Target, the decarboxylase CPUR_05434: MKMGMAKHSPRNKEYLCLTICGYRKEGMSEEAYRNHMVNVSAPMTKDLMVKYGIRRWTQIHNQNATRALMAELFDPQMCRLADFDCFSQVVFDNIEDYKRMKQDPWYKKHLMHDHEMFADTKRSMMTIGWIKEFVVDGKAV

Starting antibody Fv: VH: QVQLVQSGAEVKKPGASVKVSCKAFGYTFTKSLIHWVRQAPGQGLEWVGWIDVPQNYPKYAQKFQGRVTMTRDTSISTAYMELSRLRSDDTAVYYCAREDADIEVILMDVWGQGTMVTVSS VL: DIQMTQSPSSVSASVGDRVTIACRASQDISGDLNWYQQRPGKAPQLLIYAASRLHSGVPSRFSGSGSGTDFTLTINSLQPEDFATYYCQQFYGFPLTFGGGTKLEIK

This is the structural model for those sequences.
């Protein structure tokens, strides 16, 4: 027993990640979908996210060109492919930060209905979980 | 001079529809939302809904959902509110009111003069 | 729906008086509250927004305070032109809702 060890605990903070698994609106090209999200929705949203302490917001756009790359990664043991058009991921400390952001007048005025402009909201899905990072910018953490 | 000018008074029978117009002057109509608020005689103010002018996207108070339609025509800087299946308790002055789309609050800073809608048998 | 309760429903006061009008929300609305003045036969006019911010052109004798559920409009040194009905209005949730109004009568 190591008696007298100082109680120094490094801070191990886990963050929540909300993932929206999205489908584009019927009749919308993948280019128009991406363009709206990147060039219309994101500029209206990102400063608000910073205001409410959002740690990270990323989007993964699953376009035909990147879907084709799955043929180069074929794995006979795991061969089922998802068909979502986009994963949008928001990382935050606690659920209350996200809820407060949704109560901001800017969000209620501009962002609350914005999803109807580009998303098939009937098919889109959401999940929330803990994010763990093991390699960041090429370095093990 | 920022101004909203509304259409004239209407008298309607129960079951009819009314469409009120609201023409904007002196500001960029497409950088705004237009609210609709009503006031029954001797009563307080009641929010009916709004239309996001650039997005052409309305939001209605639940009690009016299914009976109200809010539209706009950006070529003539005009917003419209149509209320259908009118009843006597829809008798009120109907106001339109502007909100600057870029302000970081929700408010109504310029109001029209109001349109009296009377529903009587 | 968020209920907004104003008190008093009416008040009589003299020119030069200080008048306080209360507005209570049925739930926490943070600072998401506006005040409007409506003179008889006229459309409402914005006085104060976001609980305490004075709208352009509104005299400094008007002030607003409060957060959460309890809000106050204060008129310092009442003037004859302040005869009107005053409404609070929340923008925390939909539908937007107004208080029942406070009628200010000048003695």
């Amino acid at each position: 027993m190591k008696m007298g060890m100082a109680k120094h605990s490094p801070r191990n903070k886990e963050y929540l990640c909300l993932t929206i698994c999205g489908y584009r609106k019927e009749g919308m090209s993948e280019e128009a979908y991406r363009n709206h999200m990147v060039n219309v929705s994101a500029p209206m949203t990102k400063d608000l996210m910073v205001k409410y302490g959002i740690r990270r917001w990323t989007q993964i756009h699953n376009q035909n060109a990147t879907r084709a790359l799955m043929a180069e990664l074929f794995d006979p043991q795991m061969c089922r492919l998802a068909d979502f058009d986009c994963f949008s991921q928001v990382v935050f400390d606690n659920i209350e930060d996200y809820k407060r952001m949704k109560q901001d007048p800017w969000y209620k005025k501009h962002l609350m209905h914005d999803h109807e402009m580009f998303a098939d909201t009937k098919r889109s899905m959401m999940t929330i979980g803990w994010i763990k990072e093991f390699v960041v910018d090429g370095k093990a953490v | 001079q920022v101004q909203l000018v509304q259409s004239g008074a209407e008298v309607k029978k129960p079951g009819a529809s009314v469409k009120v117009s609201c023409k904007a002057f002196g500001y960029t109509f497409t950088k705004s939302l237009i609210h609709w608020v009503r006031q029954a005689p001797g009563q307080g103010l009641e929010w009916v809904g709004w239309i996001d002018v650039p997005q052409n996207y309305p939001k209605y108070a639940q009690k009016f959902q299914g009976r109200v339609t809010m539209t706009r025509d950006t070529s003539i800087s005009t917003a419209y509110m149509e209320l259908s299946r009118l009843r006597s308790d829809d008798t009120a002055v109907y106001y339109c009111a502007r909100e600057d789309a870029d302000i970081e609050v929700i408010l109504m800073d310029v109001w029209g003069q109001g349109t009296m809608v009377t529903v009587s048998s | 729906d968020i209920q907004m309760t104003q008190s008093p429903s009416s008040v009589s006061a003299s020119v030069g008086d200080r008048v306080t009008i209360a507005c209570r929300a049925s739930q926490d609305i943070s600072g998401d509250l506006n005040w409007y003045q409506q003179r008889p036969g006229k459309a409402p006019q914005l006085l104060i927004y976001a609980a305490s911010r004075l709208h352009s052109g509104v005299p400094s004798r008007f002030s607003g305070s409060g957060s959460g559920t309890d809000f106050t409009l204060t008129i310092n040194s009442l003037q004859p032109e302040d005869f009107a009905t005053y409404y609070c209005q929340q923008f925390y949730g939909f539908p937007l809702t107004f208080g029942g109004g406070t009628k200010l009568e000048i003695k």

The site was a helical stretch of the target running from Q103 to M117. In the starting design, residues from all the VH CDRs gathered around target K109, while CDR-L3 lay against target Q103, P105, K108 and M112. CDR-H2 also reached target H113 and M117.

Binder residues carry the prefix VH or VL, and residues without one belong to the target. Numbering is sequential along each chain. All structures and outcomes here were computed, and none was measured.

## Round 1: VL D32→V

With VL D32→V, predicted binding was far weaker. This CDR-L1 aspartate had only grazed target Q103, P105 and K108, and the valine variant could not be placed reliably on the target. Losing a negative charge near K108 may have been the cause, although the light contacts alone did not explain so large an effect.

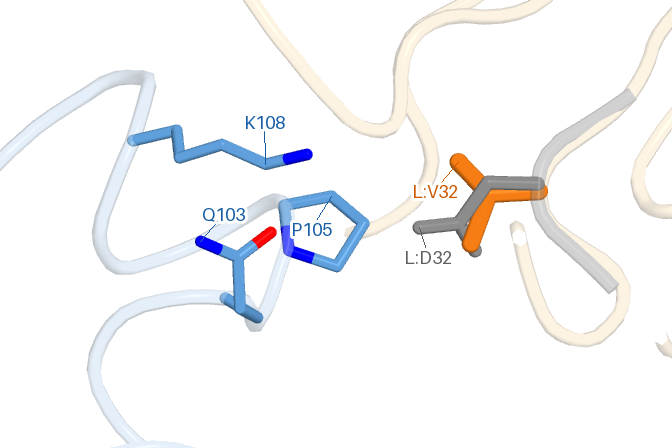
VL D32→V laid onto the earlier design's pose near target Q103, P105 and K108, with the old side chain gray, the new one orange and target residues blue. Only one of the repeated predictions is pictured each time, with dashes for its possible hydrogen bonds; the discussion ignores those that don't recur across predictions.

## Round 2: VH V105→E

VH V105→E scored far below the start, which remained the working design. The valine, in CDR-H3, had made a backbone hydrogen bond to target K109. With glutamate, the model found no convincing binding arrangement. Glutamate has the same backbone atoms, so the likely trouble was a long, charged side chain where the loop had held a compact, nonpolar one.

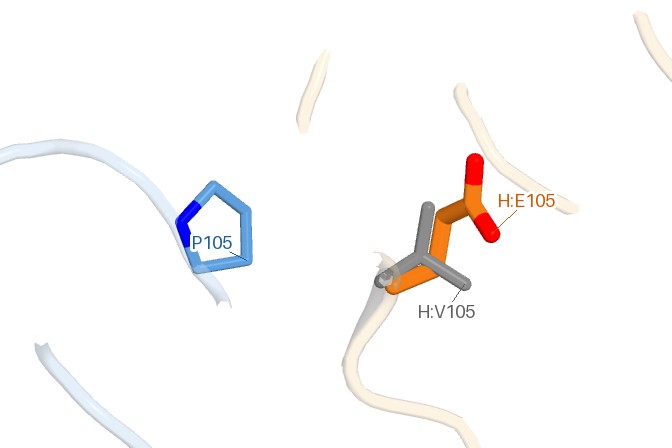
VH V105→E beside target P105.

## Round 3: VH E99→D

The predicted effect of VH E99→D was large and positive, and this variant became the working design. In this CDR-H3 position, both acids rested against target K109 and formed a salt bridge with it. Elsewhere, VH Q55 gained a hydrogen bond to target D114, while VH I106 eased away from P105.

Aspartate is one methylene shorter than glutamate. It may have held the lysine at a distance that better suited the surrounding loops, since the value of a charge pair depends on its geometry.

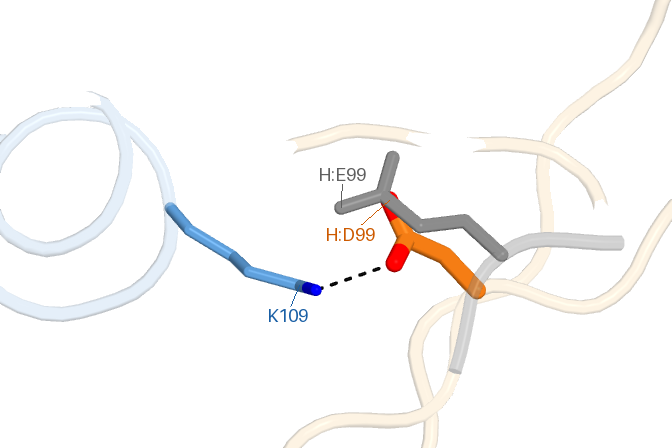
VH E99→D with target K109.

## Round 4: VH D100→Q

Next along CDR-H3, VH D100→Q gave a design expected to be a weaker binder. The backbone hydrogen bond to target K109 survived. VH E104 gained a salt bridge to target K51 and VH I106 settled against P105, but VH Q55 lost its packing with M117, as did VH D99 with K109. These scattered shifts suggested that the aspartate helped set the loop's position.

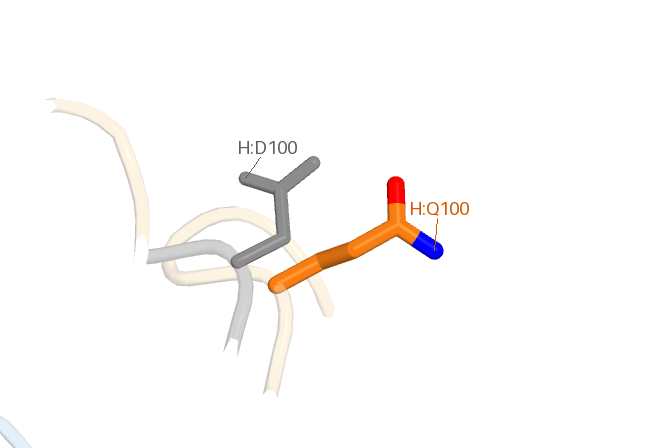
VH D100→Q, with no target residue near enough to be drawn.

## Round 5: VL D32→Y

By the model, VL D32→Y made the Fv far less likely to bind. In the working design, this aspartate now formed a salt bridge with target K108, whereas the tyrosine variant had no dependable placement. Valine and tyrosine differ greatly in size, yet both removed the charge and both fared badly. That pointed to a need for an acid facing K108.

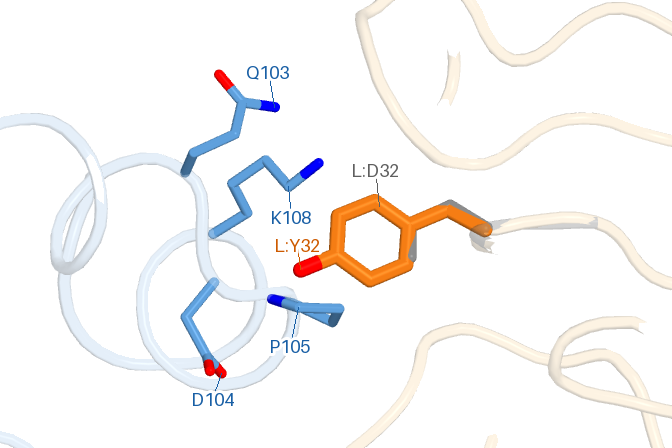
VL D32→Y laid onto the earlier design's pose, with target Q103, D104, P105 and K108.

## Round 6: VH L33→Q

Predicted binding became much weaker with VH L33→Q in CDR-H1. Leucine and glutamine both lay against target K109, and the visible loss was the packing of VH D99 on that lysine, a small change for such a drop. A lysine has a long hydrocarbon stem beneath its charge, and leucine was plausibly a better neighbour for that stem than a polar amide.

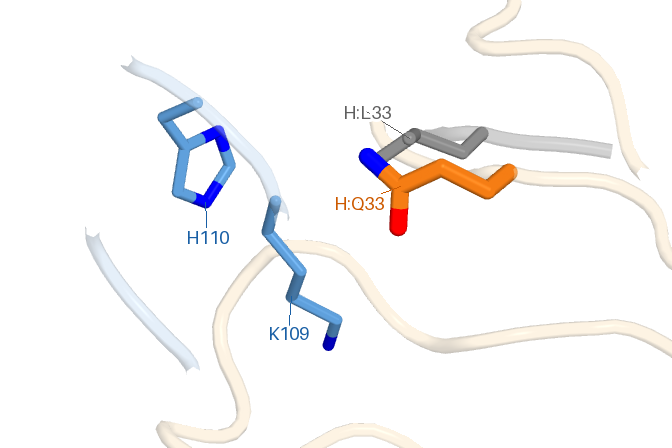
VH L33→Q next to target K109 and H110.

## Round 7: VH Q55→G

VH Q55→G, in CDR-H2, had a negative predicted effect. Glutamine had hydrogen-bonded to target H113 and D114 and leaned on M117, while glycine kept just a faint contact with M117. VH I106 moved against P105 and K108, and VH D99 lost its packing with K109. The simplest reading was that this end of the site needed a side chain long enough to reach it.

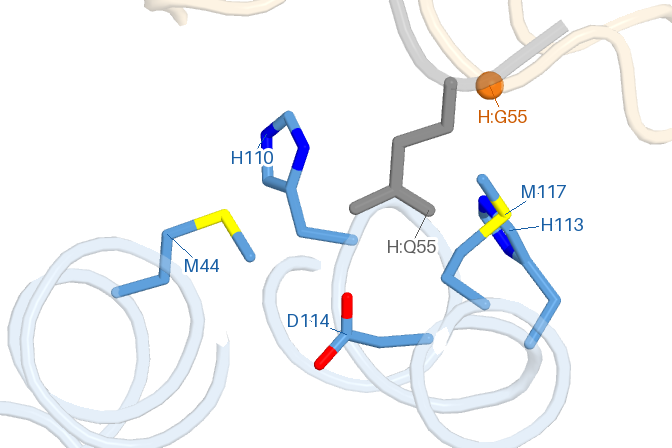
VH Q55→G among target M44, H110, H113, D114 and M117.

## Round 8: VH I106→V

The variant carrying VH I106→V scored far below the working design. This CDR-H3 isoleucine had only brushed target P105, K108 and K109, yet with valine the model could not settle on a complex. Direct contacts did not account for this. The extra carbon of isoleucine may have filled space that supported the loop.

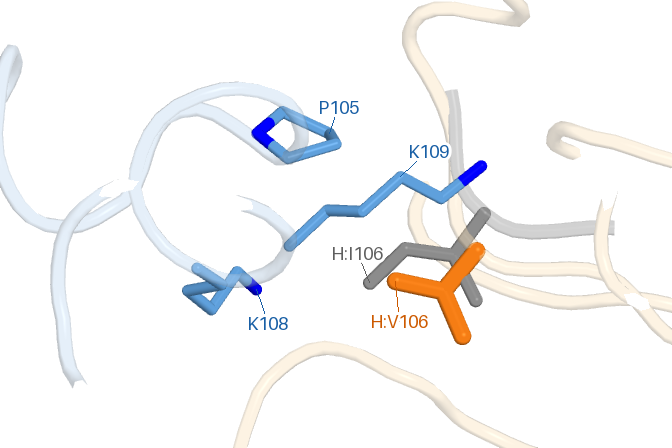
VH I106→V near target P105, K108 and K109.

## Round 9: VH W50→E

VH W50→E left the design less likely to bind, by the model. The CDR-H2 tryptophan had pressed against target K109, but glutamate made no lasting contact with the target. Packing was also lost between VH D99 and K109 and between VL F94 and K108, though VH V105 gained some with P105. An acid near lysines can look attractive, but it apparently could not replace the broad surface of the indole ring.

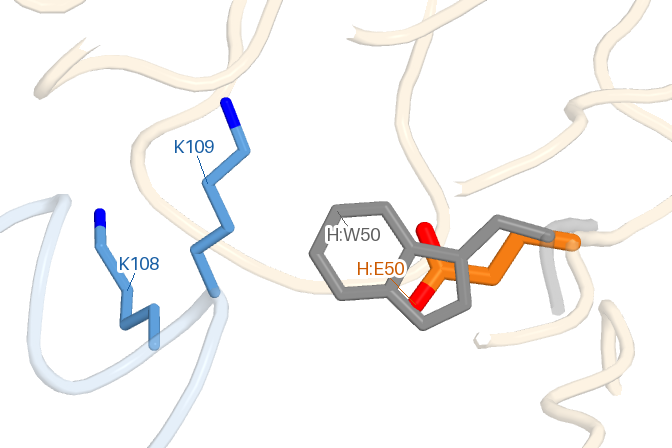
VH W50→E with target K108 and K109.

## Round 10: VH E104→S

Predicted binding was essentially unchanged by VH E104→S, and the mutation was not kept. Both residues sat in CDR-H3 at the fringe of target P105 and W106, so the charge seemed to contribute little. VH I106 gained packing with P105 and K108, while VH D99 lost its packing with K109. Because that loss could accompany a neutral result, it was a poor explanation on its own for the earlier declines.

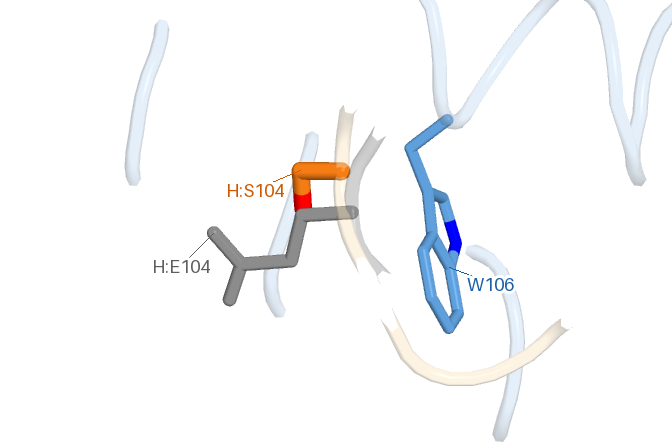
VH E104→S beside target W106.

## Round 11: VH A101→N

With VH A101→N, the Fv was expected to be a weaker binder. This CDR-H3 position kept its backbone hydrogen bond to target H110, and asparagine added packing against the same histidine. The contacts therefore gave no clear reason for the decline. Crowding, or the cost of stripping water from the amide, may have outweighed the added surface.

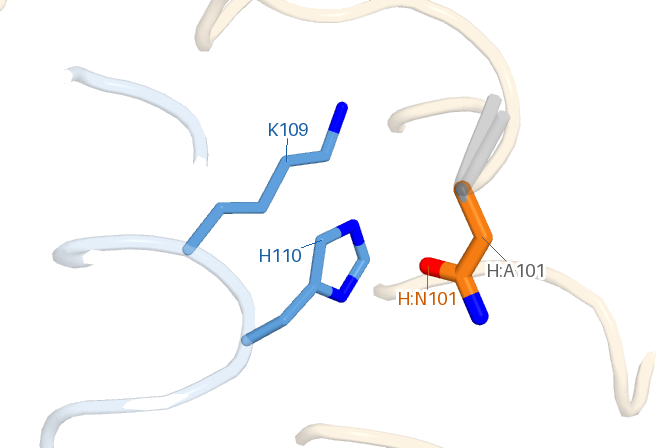
VH A101→N near target K109 and H110.

## Round 12: VH I106→L

VH I106→L scored about level with the working design, which kept its isoleucine. Leucine sat firmly against target P105, where isoleucine had made only glancing contact, and VH D99 again lost its packing with K109. Leucine matches isoleucine in size, whereas valine is smaller. Together with round 8, this suggested that nonpolar volume mattered more here than the branching pattern.

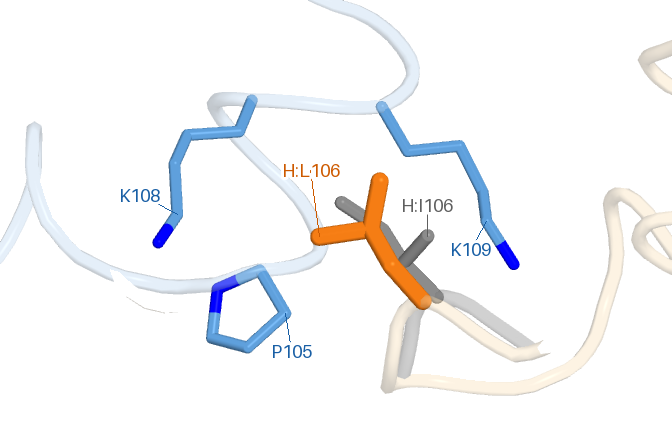
VH I106→L with target P105, K108 and K109.

## Round 13: VH W50→F

For VH W50→F, the predicted effect was negative. Phenylalanine lay against target H113, where tryptophan had lain against K109. Nearby, VH Q55 exchanged its hydrogen bond to D114 for one to the backbone of H110. Both replacements of this tryptophan gave up its packing with K109, so the larger ring system probably supplied reach that a smaller aromatic could not.

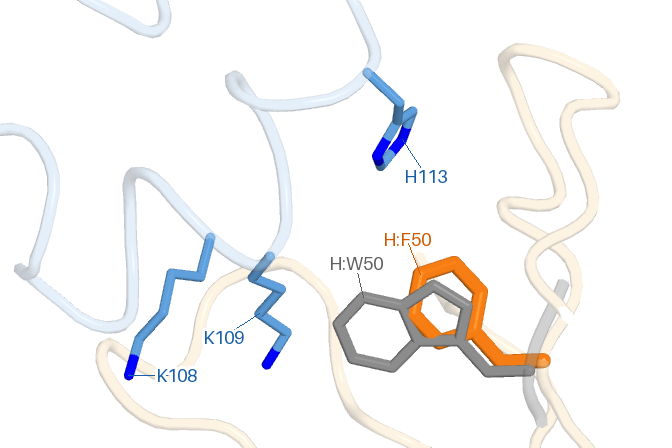
VH W50→F among target K108, K109 and H113.

## Round 14: VH L33→Y

VH L33→Y made little difference to predicted binding and was not carried forward. Tyrosine kept leucine's contact with target K109, extended it to H110 and H113, and hydrogen-bonded to H110 and the K109 backbone. VH V105 gained packing with P105, and VL Y92 changed how it hydrogen-bonded to Q103. Against this, VH D99 and VL F94 lost their packing with K109 and K108, respectively.

The gains and losses may have cancelled. Tyrosine and leucine both offer a sizeable nonpolar surface, which could explain why they suited a position where glutamine did not.

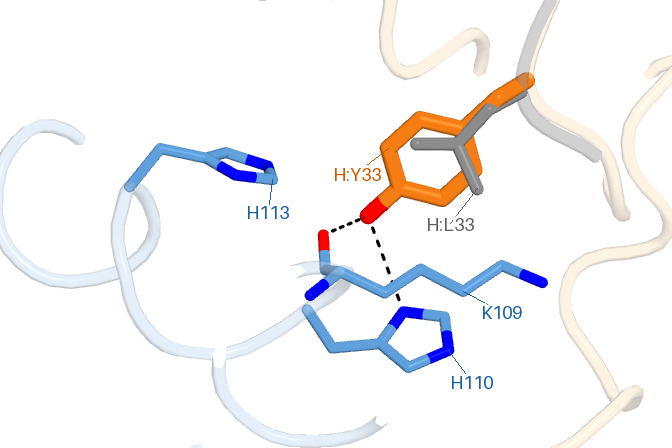
VH L33→Y next to target K109, H110 and H113.

## Round 15: VH Q55→R

Predicted binding was stronger with VH Q55→R, and the mutation joined the working design. Glutamine had hydrogen-bonded to target H113 and D114. Arginine instead formed a salt bridge with D114, packed against it and hydrogen-bonded to the backbone of H110, while keeping the contact with M117. The order of glycine, then glutamine, then arginine suggested that reach and hydrogen bonding helped here, and that a positive charge facing D114 helped further.

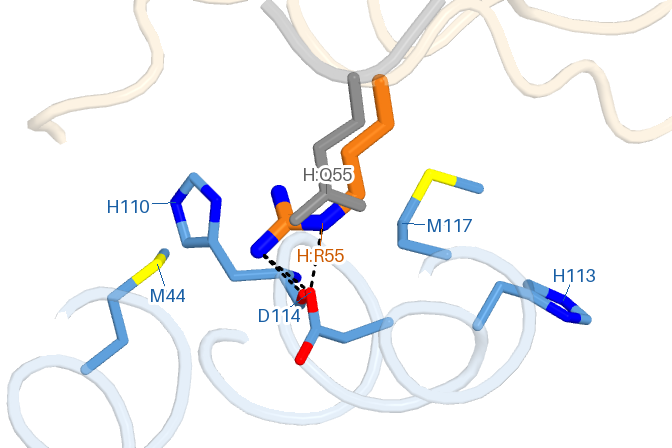
VH Q55→R among target M44, H110, H113, D114 and M117.

## What the target wants from a binder

The best design overall carried VH E99→D and VH Q55→R. Its predicted binding was far stronger than that of the start, and its interface was modelled with moderate confidence.

Final Fv: VH: QVQLVQSGAEVKKPGASVKVSCKAFGYTFTKSLIHWVRQAPGQGLEWVGWIDVPRNYPKYAQKFQGRVTMTRDTSISTAYMELSRLRSDDTAVYYCARDDADIEVILMDVWGQGTMVTVSS VL: DIQMTQSPSSVSASVGDRVTIACRASQDISGDLNWYQQRPGKAPQLLIYAASRLHSGVPSRFSGSGSGTDFTLTINSLQPEDFATYYCQQFYGFPLTFGGGTKLEIK

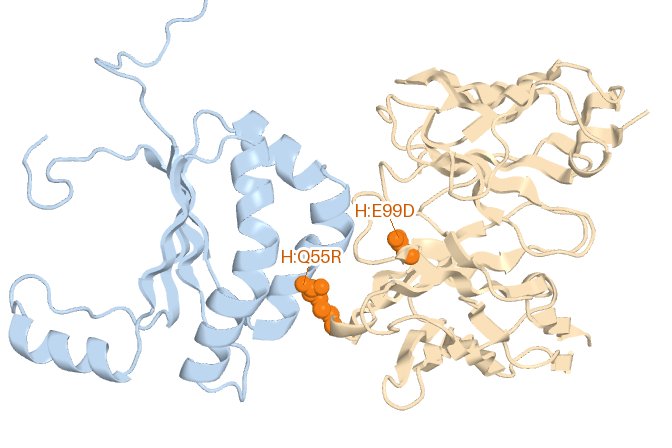
The whole final complex, with the target pale blue, the binder pale orange and the side chains from VH E99→D and VH Q55→R as orange spheres.

The predictions favored a binder built around target K109. That meant a short acid at VH 99, tryptophan at VH 50, and leucine or tyrosine at VH 33, with backbone hydrogen bonds from VH D100, VH I103 and VH V105. On either side they favored complementary charges, with VL D32 facing target K108 and VH R55 facing target D114. The aromatic residues VL F91, VL Y92, VL F94 and VH Y57 covered much of the remaining site, although no round tested them.

Within CDR-H3, the predictions favored keeping VH D100, a small VH A101, a nonpolar VH V105, and isoleucine or leucine at VH 106, while VH 104 tolerated serine. The changes they disfavored were removing the acid at VL 32, placing an amide at VH 33, VH 100 or VH 101, putting glutamate at VH 50 or VH 105, and shrinking VH 50, VH 55 or VH 106. Added contacts alone did not ensure stronger predicted binding, and both gains came from fitting a charged side chain to an opposite charge on the target.